# Side-chain replacements in an antibody Fv against a CPCC domain protein

The target is a cysteine-rich CPCC domain-containing protein from Burkholderiaceae.

Target sequence: MDLEYQCNCCDYFTVDARGEWEICPVCFWEDDGFGLDDLDSWSGANHGLTLRQARANFARIGACCEAMRSKVLPVEERGRYRYVPRQV

Starting Fv, with heavy chain (HC) and light chain (LC) each numbered sequentially: VH: QVQLQQSGPRLVRPSQTLSLTCAISGDSVSSRYSVWSWIRQSPSRGLEWLGRTGRSESGKNDYAVSVKSRITVNPDTSRNQFTLQLNSVTPEDTALYYCARVNLRPGSGGIYFDYWGQGTLVTVSS VL: QSALTQPASVSGSPGQSITISCTGTSSDIGLGNYVSWYQQHPDKAPKVLLYEVSKRASGVSSRFSGSKSGNTASLTISGLQAEDQADYHCSSYLLGMRFVFGGGTKLTVL

The two are predicted to dock like this:
């Protein structure tokens, strides 16, 4: 799939409208419009997580947080989305 | 100071469309930091969230599953208001209808309804 | 058919403490969901008391406190006063700017 927007948590292109509270299927981050220029603000839509925390969680456990591990797309199916890792 | 002023008919016949308006002062319906919702209240169901506007631009509105097939919420930037349309009403849609805001502004907001309209009691009856 | 379960009524005497429960499932309260509480006097719109489980809205007395354990959130009112007689509603933030409410609790101060 070739969706227009890159998820700011997992860097997969999984979002078709920025800041509209869409749920990334790969990591389950809710896209509330926070970008990589704002890693440390608490996201109310993500129950108080920051992007910095969520990105670290994704690297460690493959989800934006522990509670969402059972909901995320399995690793072997993530290849349906374009992936471009970003340095933060 | 934010105020939400509601208007619309109080009596609607079964199978018709219920239409309500919420006029906003002290904020903009198009603000990217505000989410505008409709909520209704009945003795049998209590408060029930119905739906909300998308973020600014022509963002995606979203609705409760229970009414999703019948509901439309529309922002109107030129009049600084938003509307509720609920199609094919039945007596089960009789309720006190509220509009309400969620404020997402950093430092001053939170995930809760901080301002409410005065409420509009709508009766669906033949 | 509210998504969250609250007792229909609670009563207490002036000066007492009471607690109102709000119970859901793991998906609507138990996964770290933010919970809010609203007070509603007769013929008035709801007014927020607490948000994010335990934070008091501006101007709300410290007599109101909130907590959450498992799938149950709680509102506690200490030092009951006559003006606390009202309906109380819990709400949970699910996801995607979607919300659910409890059925409401009528508090009577005797």

Every structure and outcome here is a computed view of the interface, not a laboratory measurement.

Trial 1. The replacements are HC Arg52Tyr and LC Gly32His. The arginine lies against target Trp21, and the glycine backbone hydrogen-bonds to target His47. This binder is predicted to fall far short of the incumbent, which is the starting design. It has no reliable placement on the target, so I cannot tell whether losing the arginine or crowding the glycine site is responsible.

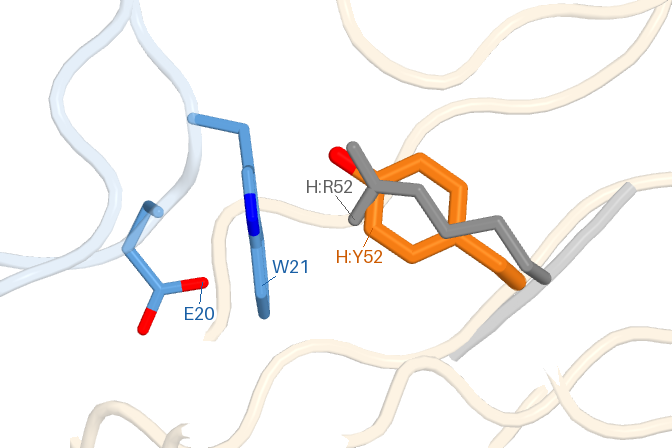
HC Arg52Tyr beside target Glu20 and Trp21, with the old side chain gray, the new one orange and target residues blue. Dashes in these pictures mark polar contacts in a single prediction; the text goes by what most predictions agree on, which may be fewer bonds.

Trial 2. HC Arg52Ala comes with HC Arg55Tyr. Both arginines touch target Trp21, and HC Arg55 also hydrogen-bonds to the target backbone at Gly19 and Asp32 and, through its own backbone, to Glu20. The pair greatly weakens predicted binding. The binding mode becomes uncertain, plausibly because neither new residue offers arginine's reach and charge to this acidic surface.

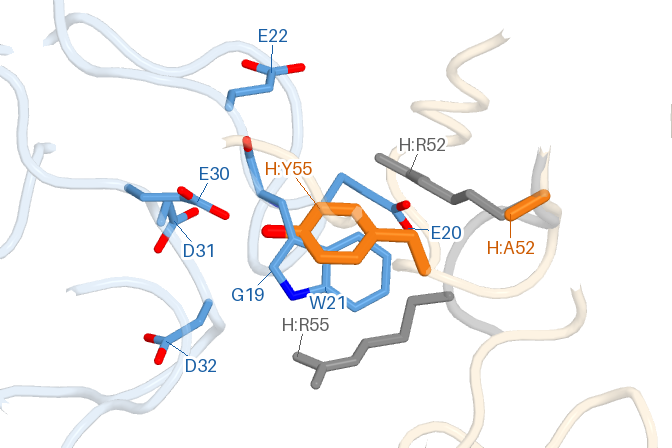
HC Arg52Ala and Arg55Tyr, laid onto the earlier pose, near target Gly19, Glu20, Trp21 and Asp32.

Trial 3. HC Glu57Ser accompanies LC Tyr34Phe. The glutamate has no stable contact, while the tyrosine rests on target Gly44 and His47 and hydrogen-bonds to the Gly48 backbone. My read of the prediction: probably no real difference in affinity, so the incumbent stays. Phenylalanine keeps only target His47, while HC Lys60 gains a backbone hydrogen bond to target Glu20 and LC Met97 reaches target Ala45. The hydroxyl looks dispensable, unless these gains mask its loss.

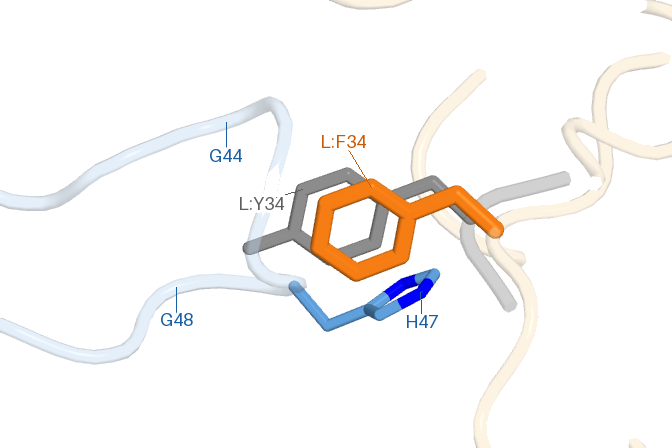
LC Tyr34Phe with target Gly44, His47 and Gly48.

Trial 4. HC Val35Leu and HC Arg52Val both alter residues that sit against target Trp21. This variant is one to drop, with much poorer predicted binding. No dependable complex emerges. Lengthening one side chain while shortening the other may spoil the seat for the indole ring.

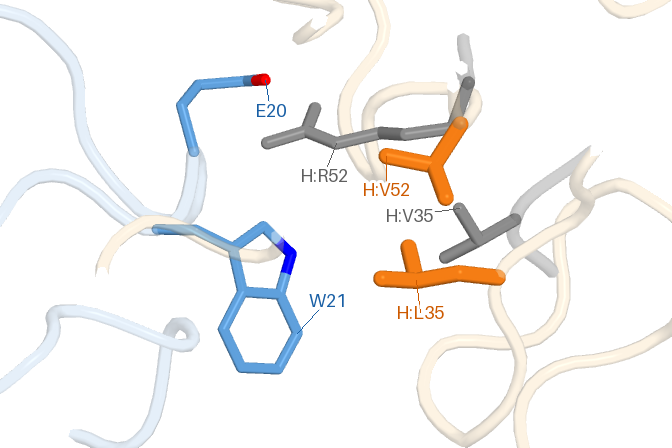
HC Val35Leu and Arg52Val with target Glu20 and Trp21.

Trial 5. LC Tyr34Val is paired with LC Tyr93Thr. The first tyrosine contacts target Gly44, His47 and Gly48; the second, in CDR-L3, hydrogen-bonds to target Glu30 and leans on Ala45 and His47. The variant is predicted to be a far better binder than the incumbent, and both replacements carry forward. Valine still meets target His47, whereas threonine holds nothing steadily. HC Arg32 now bonds to the target Gly33 backbone and HC Lys60 engages target Ala17 and Glu20, though HC Arg55 leaves target Trp21 and HC Ile111 leaves target Gly44. Less LC bulk may let the HC settle more favorably, but neither replacement can be credited alone.

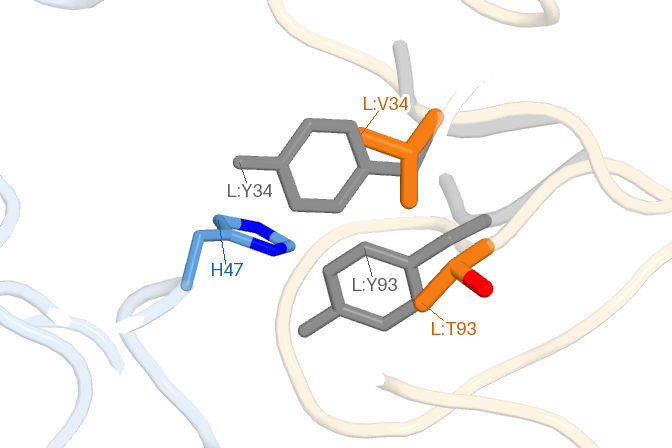
LC Tyr34Val and Tyr93Thr near target His47, with the old binder laid onto the new pose.

Trial 6. HC Gly109Asp and HC Ile111Leu fall in CDR-H3, where the glycine grazes target Trp42 and the isoleucine rests on target Ala45. This binder is expected to underperform the incumbent. Aspartate finds no lasting partner, leucine only brushes target Gly44 and His47, and HC Leu104 also loses target Ala45. Looser packing around that alanine is a likely cost.

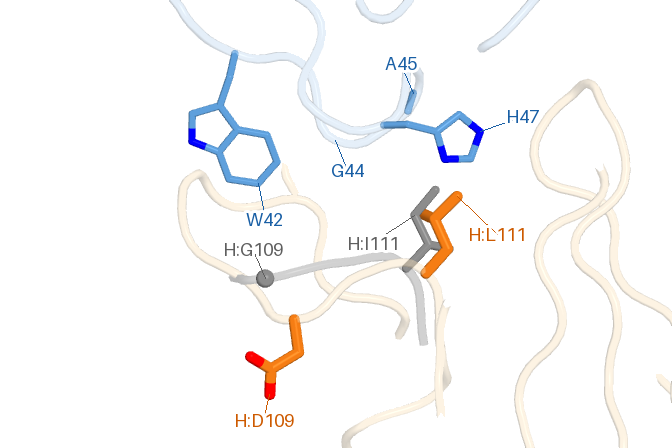
HC Gly109Asp and Ile111Leu with target Trp42, Gly44, Ala45 and His47.

Trial 7. Here HC Arg32Gln joins HC Arg55Gly. The first arginine bonds to the target Gly33 backbone and lies on Phe34; the second covers target Gly19 and makes a backbone hydrogen bond to Glu20. Together they sharply weaken modelled binding. There is no trustworthy pose to inspect, but I suspect that shorter side chains give up the hold on these target loops.

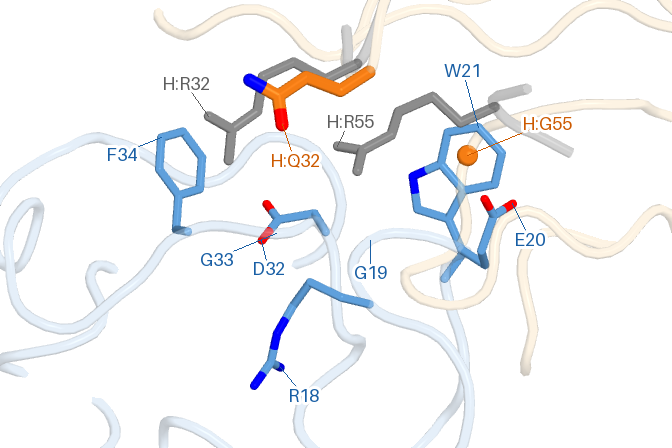
HC Arg32Gln and Arg55Gly, laid onto the earlier pose, near target Gly19, Glu20, Gly33 and Phe34.

Trial 8. The replacements are HC Ser56Ile, at a serine that skims target Glu20, and HC Ile111Val, at the isoleucine on target Ala45. I read the prediction as a probable large loss in affinity. The new isoleucine makes no stable contact, and valine shifts to target Gly44. HC Ser58 picks up target Glu20, but HC Lys60 loses its backbone bond there, and HC Leu104 leaves target Gly44 and Ala45. Both CDR-H2 and CDR-H3 seem disturbed.

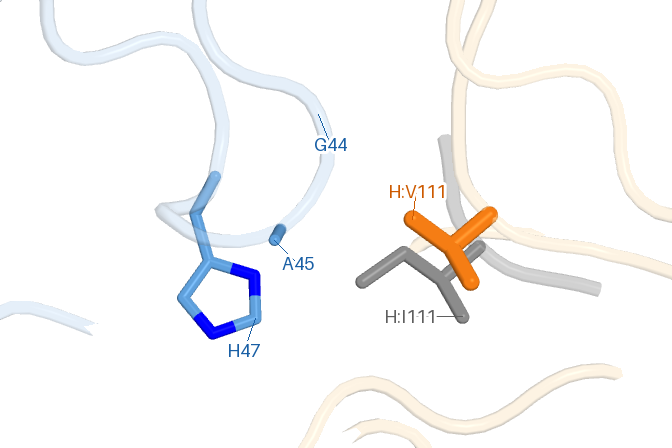
HC Ile111Val with target Gly44, Ala45 and His47.

Trial 9. HC Ile111Tyr comes with LC Met97Tyr. Both old residues touch target Ala45, and the methionine also contacts target Trp21 and bonds through its backbone to Glu30. The verdict is to drop it, as computed binding is far worse. The Fv finds no convincing position, perhaps because two rigid rings cannot fit where aliphatic chains meet one small alanine.

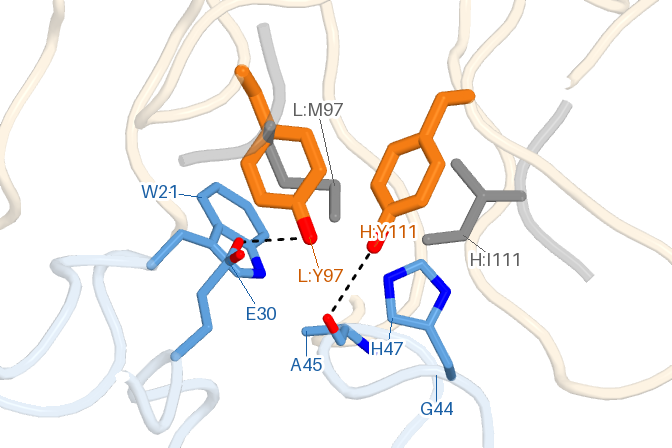
HC Ile111Tyr and LC Met97Tyr near target Trp21, Glu30 and Ala45.

Trial 10. HC Arg52Trp and LC Val34Arg change residues that contact target Trp21 and His47, respectively. The variant is predicted to be a much worse binder than the incumbent. Its geometry is too uncertain to assign contacts. A broad indole may substitute poorly for flexible arginine, or the long new LC side chain may crowd the histidine.

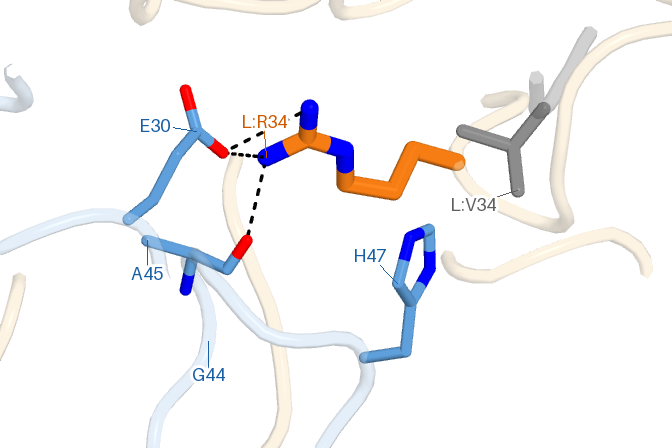
LC Val34Arg with target Glu30, Gly44, Ala45 and His47.

Trial 11. HC Arg52His is combined with HC Lys60Ser. The arginine flanks target Trp21, while the lysine forms salt bridges with target Asp16 and Glu22, touches Ala17 and makes a backbone bond to Glu20. In predicted binding, this design trails the incumbent by a wide margin. No well-defined complex results. Removing positive charge opposite an acidic patch is a plausible cause.

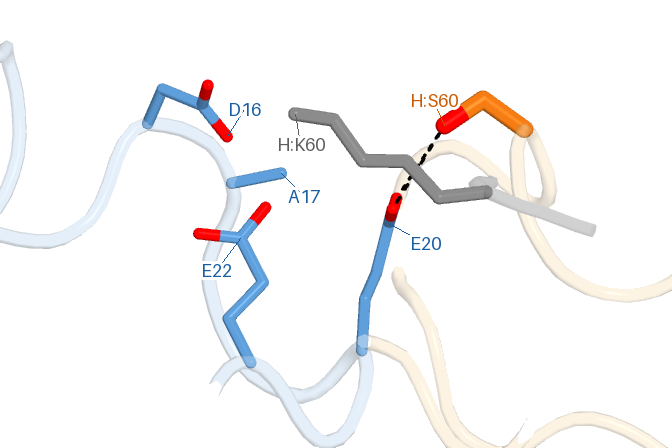
HC Lys60Ser with target Asp16, Ala17, Glu20 and Glu22.

Trial 12. HC Arg55Phe accompanies LC Leu95Asp. The arginine engages target Gly19 and Glu20, and the leucine lies against target Ile23 and Phe28. The pair severely weakens expected binding and leaves the pose unresolved. Either could hurt: one removes a positive charge near acidic residues, and the other puts a carboxylate beside a hydrophobic patch.

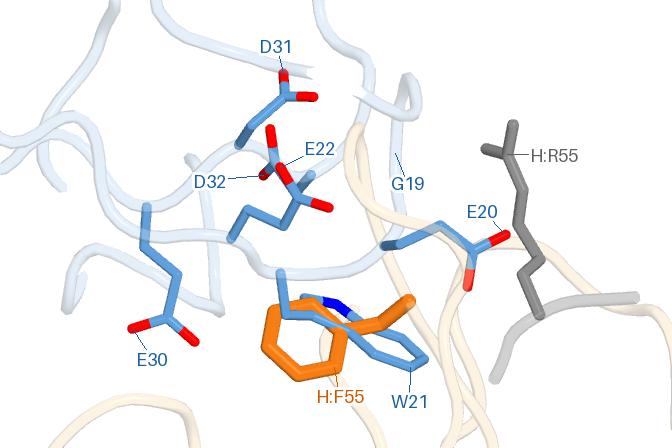
HC Arg55Phe, laid onto the earlier pose, near target Gly19, Glu20, Trp21 and Asp32.

Trial 13. HC Gly54Arg and HC Gly59Ala add side chains in CDR-H2. Both glycines lightly touch target Glu20, and the first also grazes Trp21. My read: probably a loss in predicted affinity. The new arginine only skims target Glu20, while alanine packs against it and HC Arg52 gains a salt bridge and a hydrogen bond there. HC Arg55 trades target Gly19 for Trp21, and HC Lys60 loses target Ala17 and its bond to Glu20. Unseating the lysine may outweigh the gains.

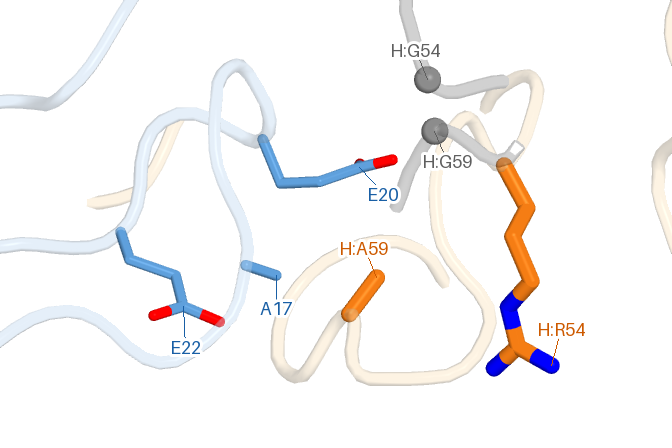
HC Gly54Arg and Gly59Ala near target Ala17, Glu20 and Glu22, with the old binder laid onto the new pose.

Trial 14. HC Leu104Phe is paired with LC Leu31Asn. The HC leucine spans target Trp21, Gly44 and Ala45, and the LC leucine meets target Lys71. This one is dropped, with far weaker modelled binding. Phenylalanine retains only target Trp21, asparagine hardly reaches target Ala67, and HC Arg32 loses its bond to target Gly33. Lost packing at either site could explain it.

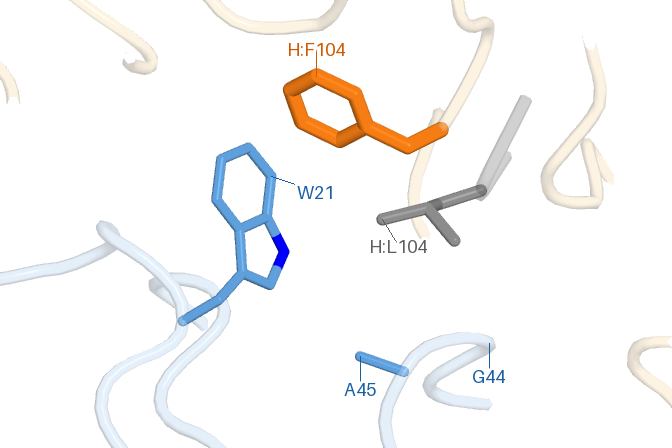
HC Leu104Phe with target Trp21, Gly44 and Ala45.

Trial 15. HC Lys60Asn and HC Leu104Tyr replace the lysine bridging target Asp16 and Glu22 and the leucine on target Trp21, Gly44 and Ala45. The variant is computed to be a worse binder than the incumbent. Tyrosine hydrogen-bonds to target Asp32, Ser43 and the Gly44 and Ala45 backbone, and its loop gains contacts with target Phe34 and Trp42. However, it leaves target Trp21, asparagine keeps only the backbone bond to target Glu20, and LC Val34 and Met97 lose target His47 and Ala45, respectively. The new polar contacts apparently do not repay the lost salt bridges and packing.

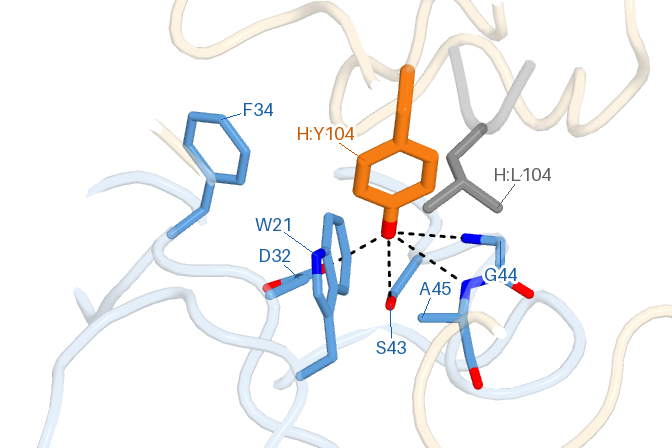
HC Leu104Tyr near target Trp21, Asp32, Ser43, Gly44 and Ala45.

Trial 16. LC Thr93Tyr and LC Leu95Gly both sit in CDR-L3. The threonine has no regular partner, and the leucine contacts target Ile23 and Phe28. This binder is predicted to outperform the incumbent, and both replacements carry forward. The restored tyrosine hydrogen-bonds to and rests against target Glu30, while glycine just grazes target Ile23 and Glu30. HC Arg52 gains a bond to the target Glu20 backbone, although HC Arg32 and LC Met97 lose theirs to target Gly33 and Glu30. Glycine may give the tyrosine room to settle, but their effects are not separated.

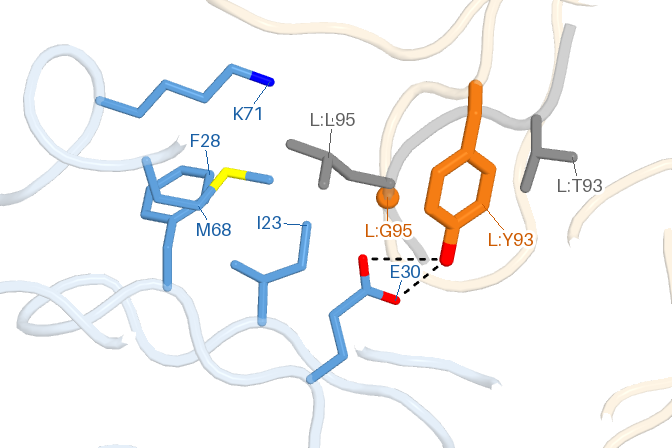
LC Thr93Tyr and Leu95Gly near target Ile23, Phe28 and Glu30.

Trial 17. HC Arg32Ile comes with LC Glu52Pro. The arginine now only brushes target Trp21, Asp32, Gly33 and Phe34, and the glutamate has no stable contact. The pair weakens predicted binding. Neither new residue engages the target steadily, and LC Asn33 gains a hydrogen bond to target Lys71, so the contacts do not readily explain the loss.

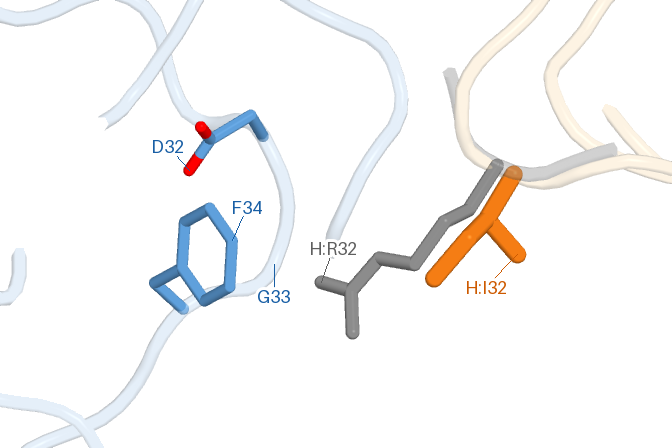
HC Arg32Ile with target Asp32, Gly33 and Phe34.

The best design overall comes from trial 16 and differs from the start only by LC Tyr34Val and LC Leu95Gly. It is predicted to bind far better than the starting Fv, with a confidently modelled interface.

Final sequence: VH: QVQLQQSGPRLVRPSQTLSLTCAISGDSVSSRYSVWSWIRQSPSRGLEWLGRTGRSESGKNDYAVSVKSRITVNPDTSRNQFTLQLNSVTPEDTALYYCARVNLRPGSGGIYFDYWGQGTLVTVSS VL: QSALTQPASVSGSPGQSITISCTGTSSDIGLGNVVSWYQQHPDKAPKVLLYEVSKRASGVSSRFSGSKSGNTASLTISGLQAEDQADYHCSSYLGGMRFVFGGGTKLTVL

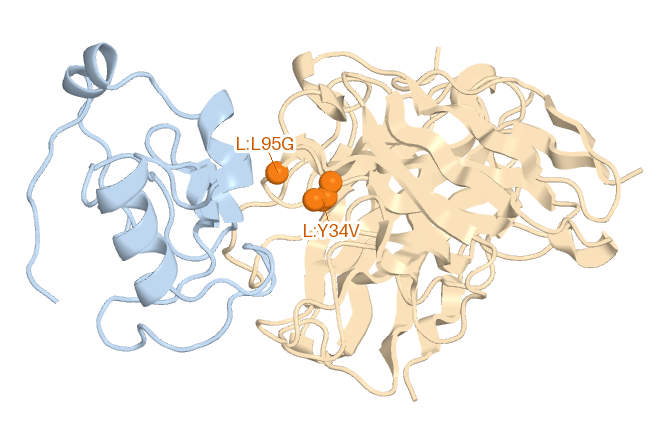
The final complex, with the target pale blue, the binder pale orange and the side chains that differ from the start as orange spheres.

The predictions favor a binder that surrounds target Trp21 with aliphatic and flexible side chains: HC Val35, Arg52, Arg55 and Leu104, plus LC Met97. They also favor a basic CDR-H2, with HC Lys60 bridging target Asp16 and Glu22 and both arginines hydrogen-bonding to the target backbone. Around target Gly44 and Ala45, HC Leu104 and Ile111 appear to supply suitable hydrophobic shapes. In the LC, the preferred combination is a compact Val34 against target His47, Gly95 in CDR-L3, and Tyr93 and the Gly96 backbone bonding to target Glu30.

Because replacements always come in pairs, these single-position preferences are inferences. Still, every variant that replaces HC Arg52, Arg55, Lys60, Leu104 or Ile111 is predicted to bind worse. The predictions argue against stripping positive charge from CDR-H2, putting aromatic rings at HC 52, 55, 104 or 111, and trading salt bridges and close packing for extra hydrogen bonds.